The binder covered a largely helical patch on a bacterial copper chaperone. Alanines, valines, a methionine and prolines from two helices and their adjoining loops made up much of this surface, alongside polar groups that included a threonine, a lysine, an aspartate and an arginine.

The target sequence was: MEQIKMRINGMHCGKCVSSVETVLKAMPGVEVEKVEQGEAVIRRDPQAAPDEVIRDALAARGFDLVRSGG

The starting minibinder, of 90 residues, was: MSEEELIEKIKELVREKVRKENLSPEEVDIAIAAAGFIIADESGLEEAVPVFKDIYSEYLSKDYPPVVNRAFRAGIRLADEVKEELEKEQ

Folding the sequences together gives this model.
């Protein structure tokens, strides 16, 4: 697994933070380390949870993944 | 309704809603796991959470990413609809 930091638009309040955390926790191969307003830090298996899958999962709940990387 | 009954109802509703999307049985299970996890986590159904998460454990493979993306995203989209239907049926 590798750690990545993500910049996420649309995450403006505590409820939005919880919603992002729930989506990320729902993803196989993802471990959530931190979710704050506008930012998430996770560990993930690149084969189980590639960037495209993470982006699409967040978008399905209305969150825009702007930037990701180590 | 017991948590066991809620779990089975969630599976039933997800299967119904994805029927027309031509998903494989594996993909249907992935959609169930995604939607069910979100509903259980948001509804505080602590014993249901690991049930849905364990469905994924059978499908973590090298060929998984493209299939998981399609079915997983479908499940995430359906979570709110399924949750609403559960509330109406109570």
């Amino acid at each position: 697994m590798e750690q990545i930091k993500m910049r996420i638009n649309g995450m403006h309040c505590g409820k939005c933070v919880s919603s992002v955390e729930t989506v990320l926790k729902a993803m196989p191969g993802v471990e959530v380390e931190k979710v704050e307003q506008g930012e998430a830090v996770i560990r993930r298996d690149p084969q189980a949870a590639p960037d495209e899958v993470i982006r699409d999962a967040l978008a399905a709940r209305g969150f825009d993944l702007v930037r990701s990387g180590g | 309704m017991s948590e066991e009954e809620l779990i089975e109802k969630i599976k039933e509703l997800v299967r119904e809603k994805v029927r027309k999307e031509n998903l494989s049985p594996e993909e249907v299970d992935i959609a169930i796991a995604a939607a069910g996890f979100i509903i259980a986590d948001e509804s505080g159904l602590e014993e249901a959470v690991p049930v849905f998460k364990d469905i994924y454990s059978e499908y973590l493979s090298k060929d998984y990413p493209p299939v998981v993306n399609r079915a997983f995203r479908a499940g995430i989209r359906l979570a709110d609809e399924v949750k609403e239907e559960l509330e109406k049926e109570q």

All structures, and all verdicts on whether binding rose, fell or held, were computed rather than measured. Each design was made from the best one so far, the working design, and compared with it. Substitutions always refer to the binder. At the outset, its second helix lay against target Thr22, Lys25 and Ala26, its third reached target Pro28, and its fourth ran along the target helix bearing Val53, Asp56 and Arg61.

When F37L/Y64K was introduced, the predicted complex was about as tight as before. In the second helix, Leu37 kept the phenylalanine's contact with target Ala26 but not with Lys25, while binder loop position 64 made no lasting contact in either form. The starting sequence remained the working design.

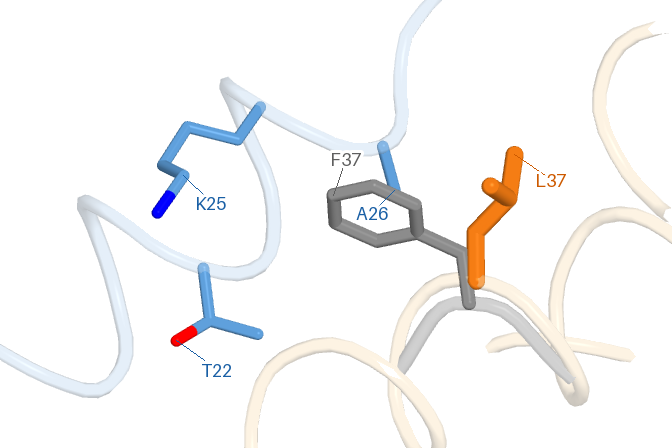
F37L is shown with the old side chain in gray, the new one in orange, and target Thr22, Lys25 and Ala26 in blue. Only one of the repeated predictions is pictured each time, with dashes for its possible hydrogen bonds; some don't hold up in repeat predictions, and the text doesn't count them.

For predicted binding, N69Q/R73V was beneficial, and it became the working design. In the fourth helix, Asn69 had touched target Val53 and hydrogen-bonded to Asp56; the longer glutamine kept Val53 and reached target Pro50 and the backbone of Gln47. Binder Val73 rested against target Asp56, where arginine had formed a salt bridge. Closer packing may have outweighed the lost ion pair, but neither substitution was tested alone.

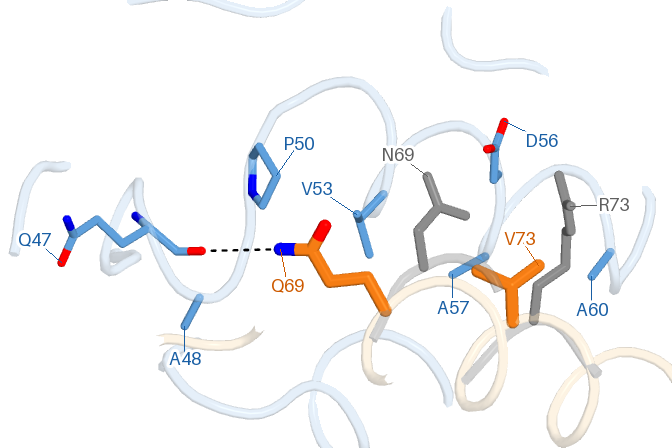
N69Q/R73V is shown with target Gln47, Ala48, Pro50, Val53, Asp56, Ala57 and Ala60.

F37M/Y64L/Q69Y/D80G counted as a loss for modelled binding and was discarded. Binder Tyr69 preserved the glutamine's contacts, but Met37 lost target Lys25, and Gly80 gave up a salt bridge to target Arg61. Binder Tyr64, which by now lay against target Pro28, Gln47 and Ala48, gave way to a leucine with no stable contact. Any of these losses could have contributed.

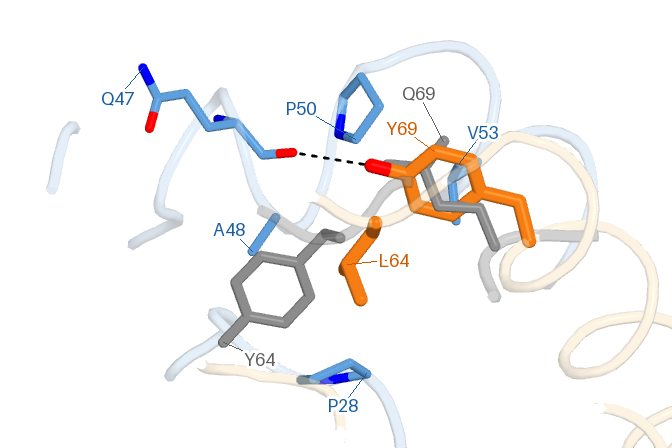
Q69Y and Y64L are shown with target Pro28, Gln47, Ala48, Pro50 and Val53.

The interaction made by I76V/K83L kept the predicted strength of the working design, which stayed in place. Like isoleucine, binder Val76 met target Ala60 and Arg61, and it picked up target Val23 as binder Ile38 lost it. Further along the fourth helix, Leu83 only grazed target Arg61.

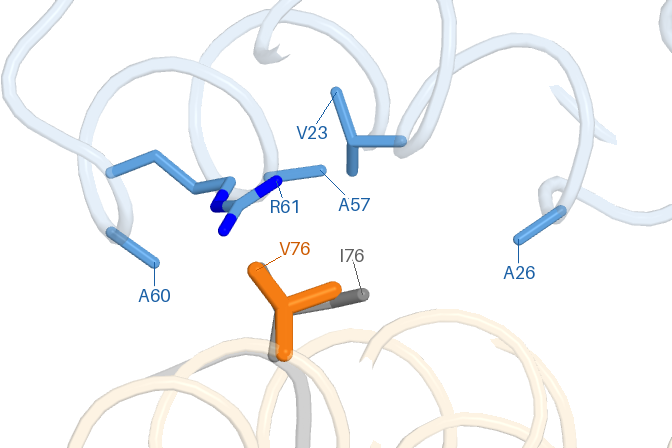
I76V is shown with target Val23, Ala26, Ala57, Ala60 and Arg61.

With K9I/R70K/K83L, the modelled complex was essentially no tighter or weaker, and the set was dropped. Binder positions 9 and 70 did not engage the target, and Leu83 again brushed target Arg61. Binder Gln69 lost its hold on target Gln47 and Pro50 without evident cost.

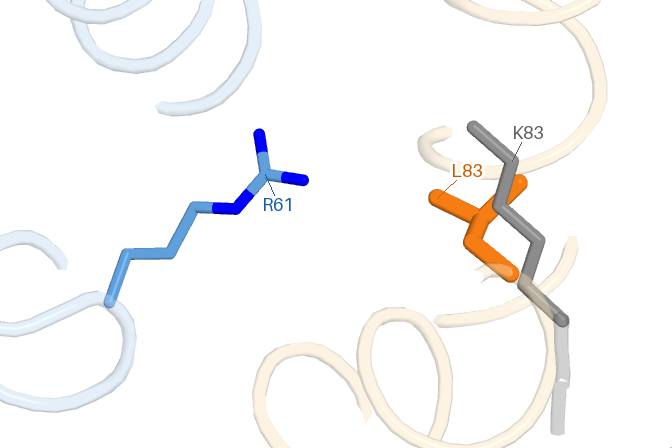
K83L is shown with target Arg61.

For computed binding, I76V/D80G/K83L was beneficial, and all three substitutions were carried forward. Binder Val76 added target Val23 and Ala57 to the isoleucine's contacts, while Gly80 surrendered the salt bridge to target Arg61. Since I76V/K83L had been neutral, D80G made the difference in this setting, although it had also appeared in a losing combination. Removing the aspartate perhaps let the valine-bearing helix settle more snugly.

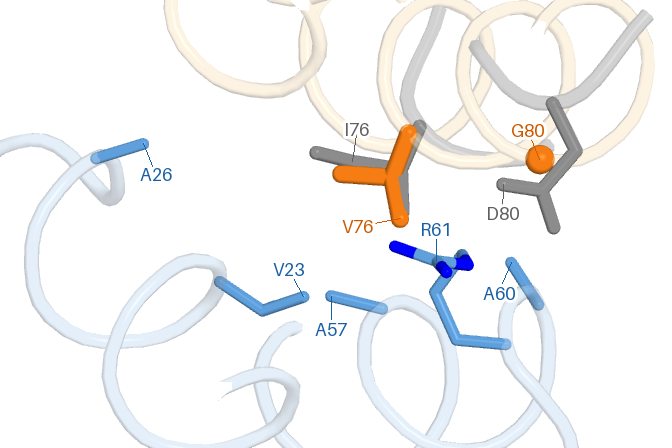
I76V and D80G are shown with target Val23, Ala26, Ala57, Ala60 and Arg61.

E42K/L60V/V68S/F72I was a heavy loser for predicted binding and was rejected. The binder could not be placed reliably, so only the old contacts offered clues. Its Glu42 had paired with target Arg61, which lysine would be expected to repel. Its Phe72 had covered target Ala26, Met27, Pro28 and Ala57, and its Leu60 had met the same proline, so smaller side chains may have hollowed out the nonpolar contact.

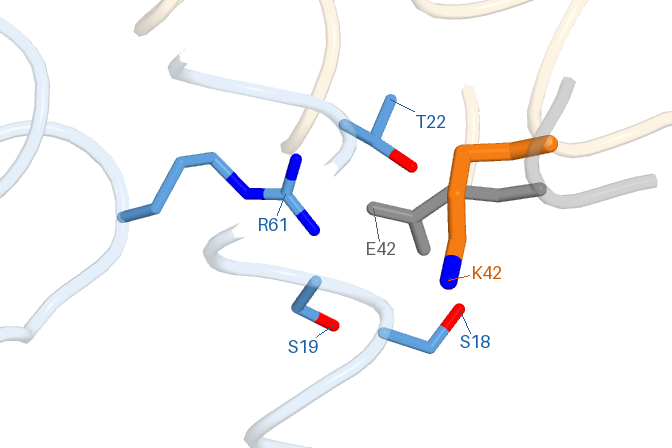
E42K is shown with target Ser18, Ser19, Thr22 and Arg61.

The L60Y/Y64V interaction lost much of its predicted strength against the working design and was set aside. Binder Leu60 and Tyr64 had both leaned on target Pro28, the tyrosine also on Ala48, and no dependable arrangement emerged after the change. A tyrosine at position 60 may have been too bulky to fit beside the proline.

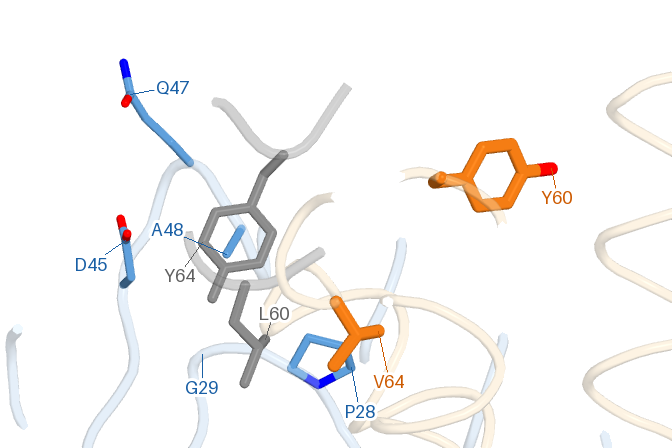
L60Y/Y64V, laid onto the earlier design's pose, is shown with target Pro28, Gly29, Asp45, Gln47 and Ala48.

When I38Q/Y64V was introduced, predicted affinity hardly changed, and neither substitution was kept. Binder Gln38 retained the isoleucine's contact with target Thr22, adding a hydrogen bond to its backbone and contact with Val23. Binder Val64 still reached target Pro28 and Ala48, which suggested that L60Y had caused the preceding loss.

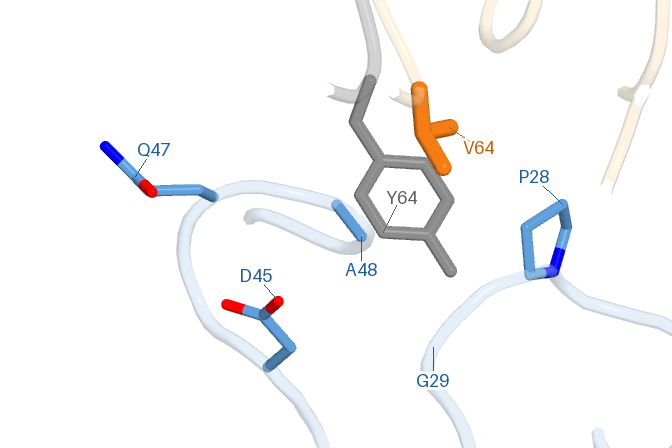
Y64V is shown with target Pro28, Gly29, Asp45, Gln47 and Ala48.

For modelled binding, L13R/F37L/I55E/P65T was beneficial, and it became the working design. The contacts did not readily explain this. Binder positions 13, 55 and 65 had no persistent partner on the target, and Leu37 merely skimmed target Ala26, where phenylalanine had covered both it and Lys25. Elsewhere, binder Phe72 gained target Val23 and binder Val73 gained target Ala57, hinting at an indirect adjustment.

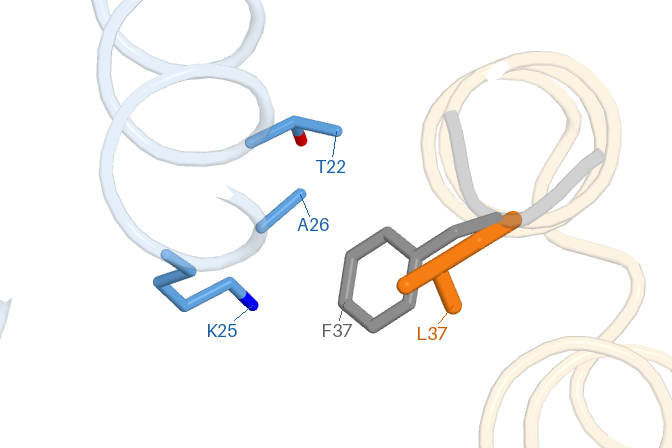
F37L is shown with target Thr22, Lys25 and Ala26.

A79S rated as neutral for predicted binding and was not retained. In the fourth helix, serine hydrogen-bonded to target Arg61 where alanine had made no regular contact, but binder Asp41 lost its hydrogen bond to target Thr22. Surface hydrogen bonds often yield little, because water competes for both partners.

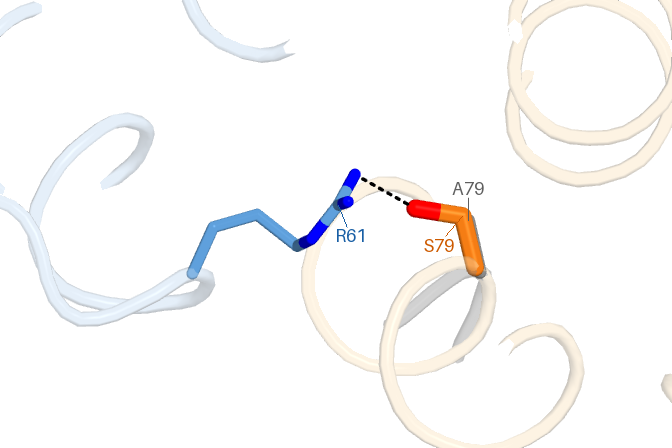
A79S is shown with target Arg61.

The D41W variant roughly matched the working design in computed strength and did not replace it. In the second helix, Asp41 had made a hydrogen bond to target Thr22 and a salt bridge to Lys25. Tryptophan lay across both residues and target Ala26, apparently trading polar bonds for packing of similar worth.

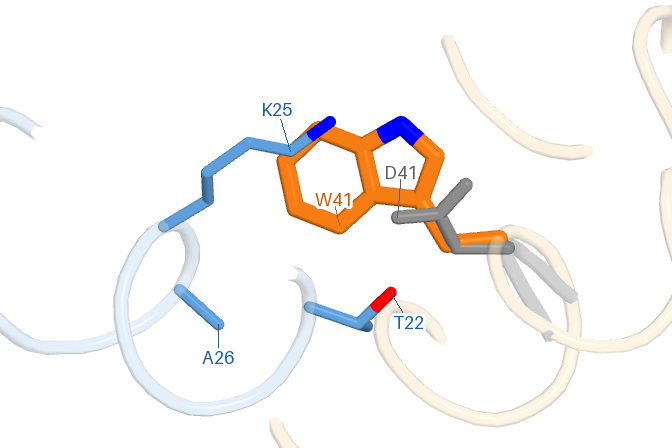
D41W is shown with target Thr22, Lys25 and Ala26.

When D29N/L37E/Q69N was introduced, the predicted complex was weaker, and the design was dropped. Binder position 29 stayed out of contact, while Glu37 set a charge against nonpolar target Ala26. The shorter binder Asn69 kept target Val53 and a backbone hydrogen bond to Ala48, but lost Gln47 and Pro50. Either the misplaced charge or the reduced reach could have been responsible.

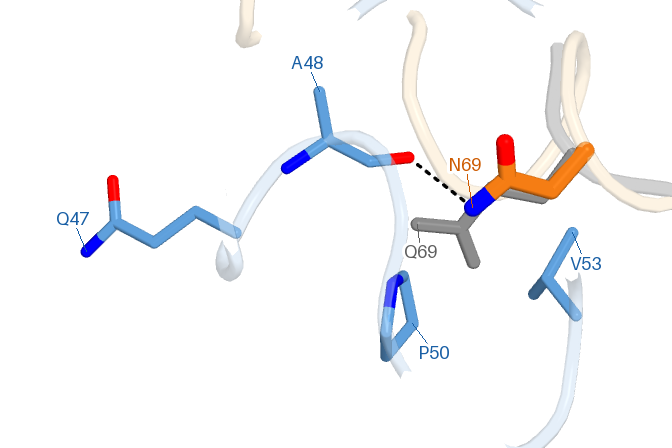
Q69N is shown with target Gln47, Ala48, Pro50 and Val53.

For expected binding, R77L/L83Q was detrimental and was not adopted. Binder Leu77 met target Ala60 more fully than arginine had, and Gln83, like leucine, scarcely reached target Arg61. These fourth-helix contacts did not account for the decline, which may have involved the second helix, where Ile38 lost target Ala26 and Glu42 lost target Ser19.

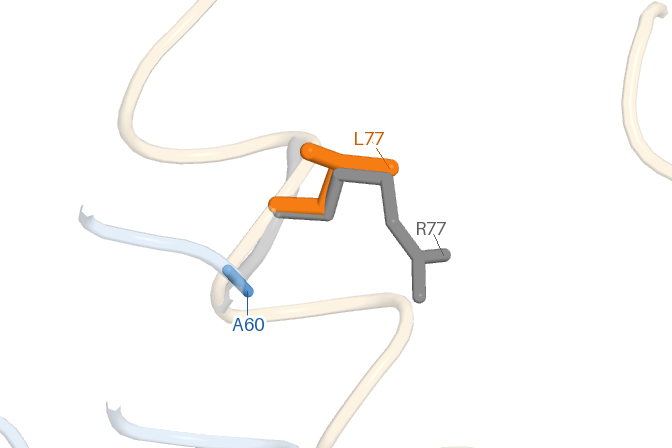
R77L is shown with target Ala60.

Y64H counted as neutral for modelled binding, and tyrosine stayed. It had touched target Pro28, Gly29 and Ala48, whereas histidine held no consistent contact, suggesting that this loop side chain contributed little.

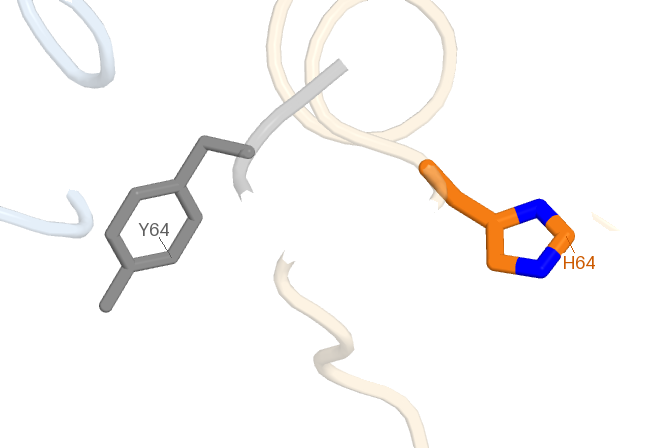
Y64H is shown with the old binder laid onto the new pose and no target residue near enough to be drawn.

The interaction made by Y56S/Y64M/V76D/R77W fell far below the working design in predicted strength, and the variant was rejected, having yielded no trustworthy bound structure. Binder Val76 had nestled among target Val23, Ala57, Ala60 and Arg61, where burying an aspartate would probably be costly. Binder Ser56 also lacked the ring that had met target Pro28, so blame could not be assigned to one substitution.

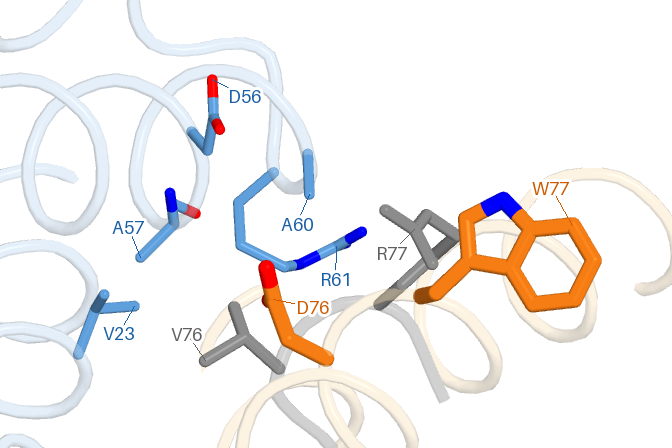
V76D and R77W are shown with target Val23, Asp56, Ala57, Ala60 and Arg61.

When Y56F was introduced, the predicted complex was tighter, and the substitution was kept. In the third helix, Tyr56 had rested on target Pro28 and hydrogen-bonded to the backbone of Ala26; phenylalanine preserved only the proline contact. Binder Ile38 and Phe72 also lost target Ala26 and Val23, respectively, so no new contact explained the gain. The hydroxyl may have cost more to strip of water than its hydrogen bond repaid.

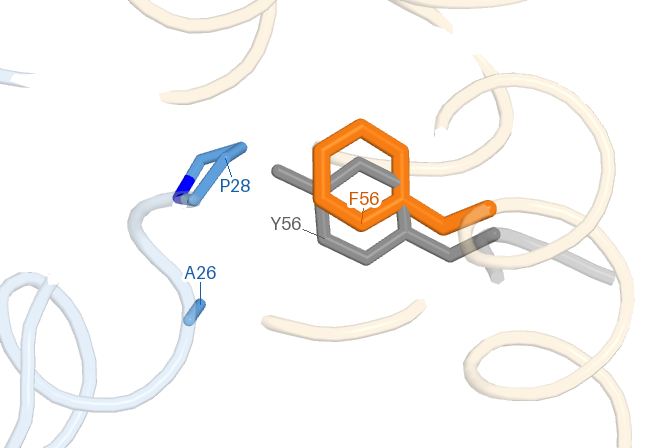
Y56F is shown with target Ala26 and Pro28.

For predicted binding, L37F/L60A/F72L/L83Q was severely detrimental and was discarded. Binder Phe37 regained target Lys25, and Gln83 hydrogen-bonded to target Arg61. However, binder Leu72 lost target Pro28 and Ala57, while Ala60 of the binder offered the proline only a methyl group. Thinner nonpolar packing probably outweighed the peripheral gains.

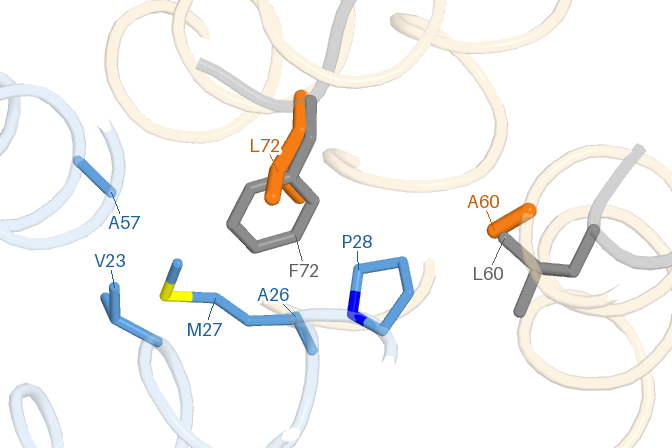
F72L and L60A are shown with target Val23, Ala26, Met27, Pro28 and Ala57.

The best design overall was the one completed by Y56F. It carried L13R/F37L/I55E/Y56F/P65T/N69Q/R73V/I76V/D80G/K83L and was predicted to bind far better than the starting binder.

Its sequence was: MSEEELIEKIKERVREKVRKENLSPEEVDIAIAAAGLIIADESGLEEAVPVFKDEFSEYLSKDYTPVVQRAFVAGVRLAGEVLEELEKEQ

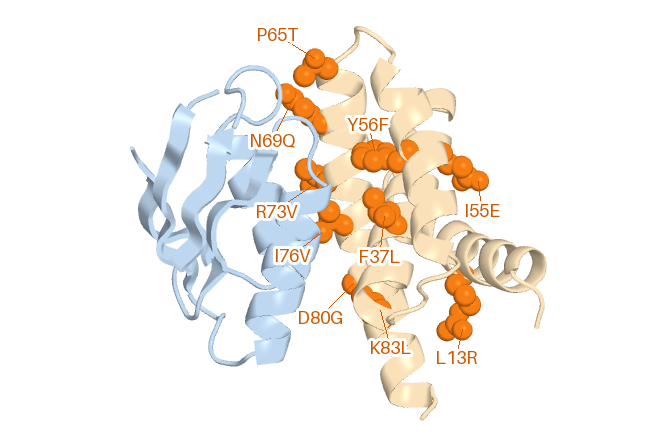
The whole final complex is shown with the target in pale blue, the binder in pale orange, and the side chains that differ from the start as orange spheres.

The predictions favored a binder with a closely fitted nonpolar centre. Its Phe56, Leu60 and Val68 gathered around target Pro28, its Phe72 spanned target Ala26, Met27, Pro28 and Ala57, and its compact Val73 and Val76 lay along the target helix bearing Ala57. At the margins, the favored design had a glutamine at 69, long enough to reach the backbone of target Gln47 and Ala48, and a glutamate at 42 facing target Arg61. Binder positions 38, 41 and 64 tolerated quite different side chains.

Polar bonds did not always pay, since the predictions preferred phenylalanine to tyrosine at binder position 56 and, alongside Val76 and Leu83, glycine to aspartate at 80. The binder changes to avoid, inferred only from combined substitutions, were smaller side chains at 56 or 72, smaller or bulkier ones at 60, a shorter amide at 69, a positive charge at 42, and a carboxylate against nonpolar surface at 37 or 76.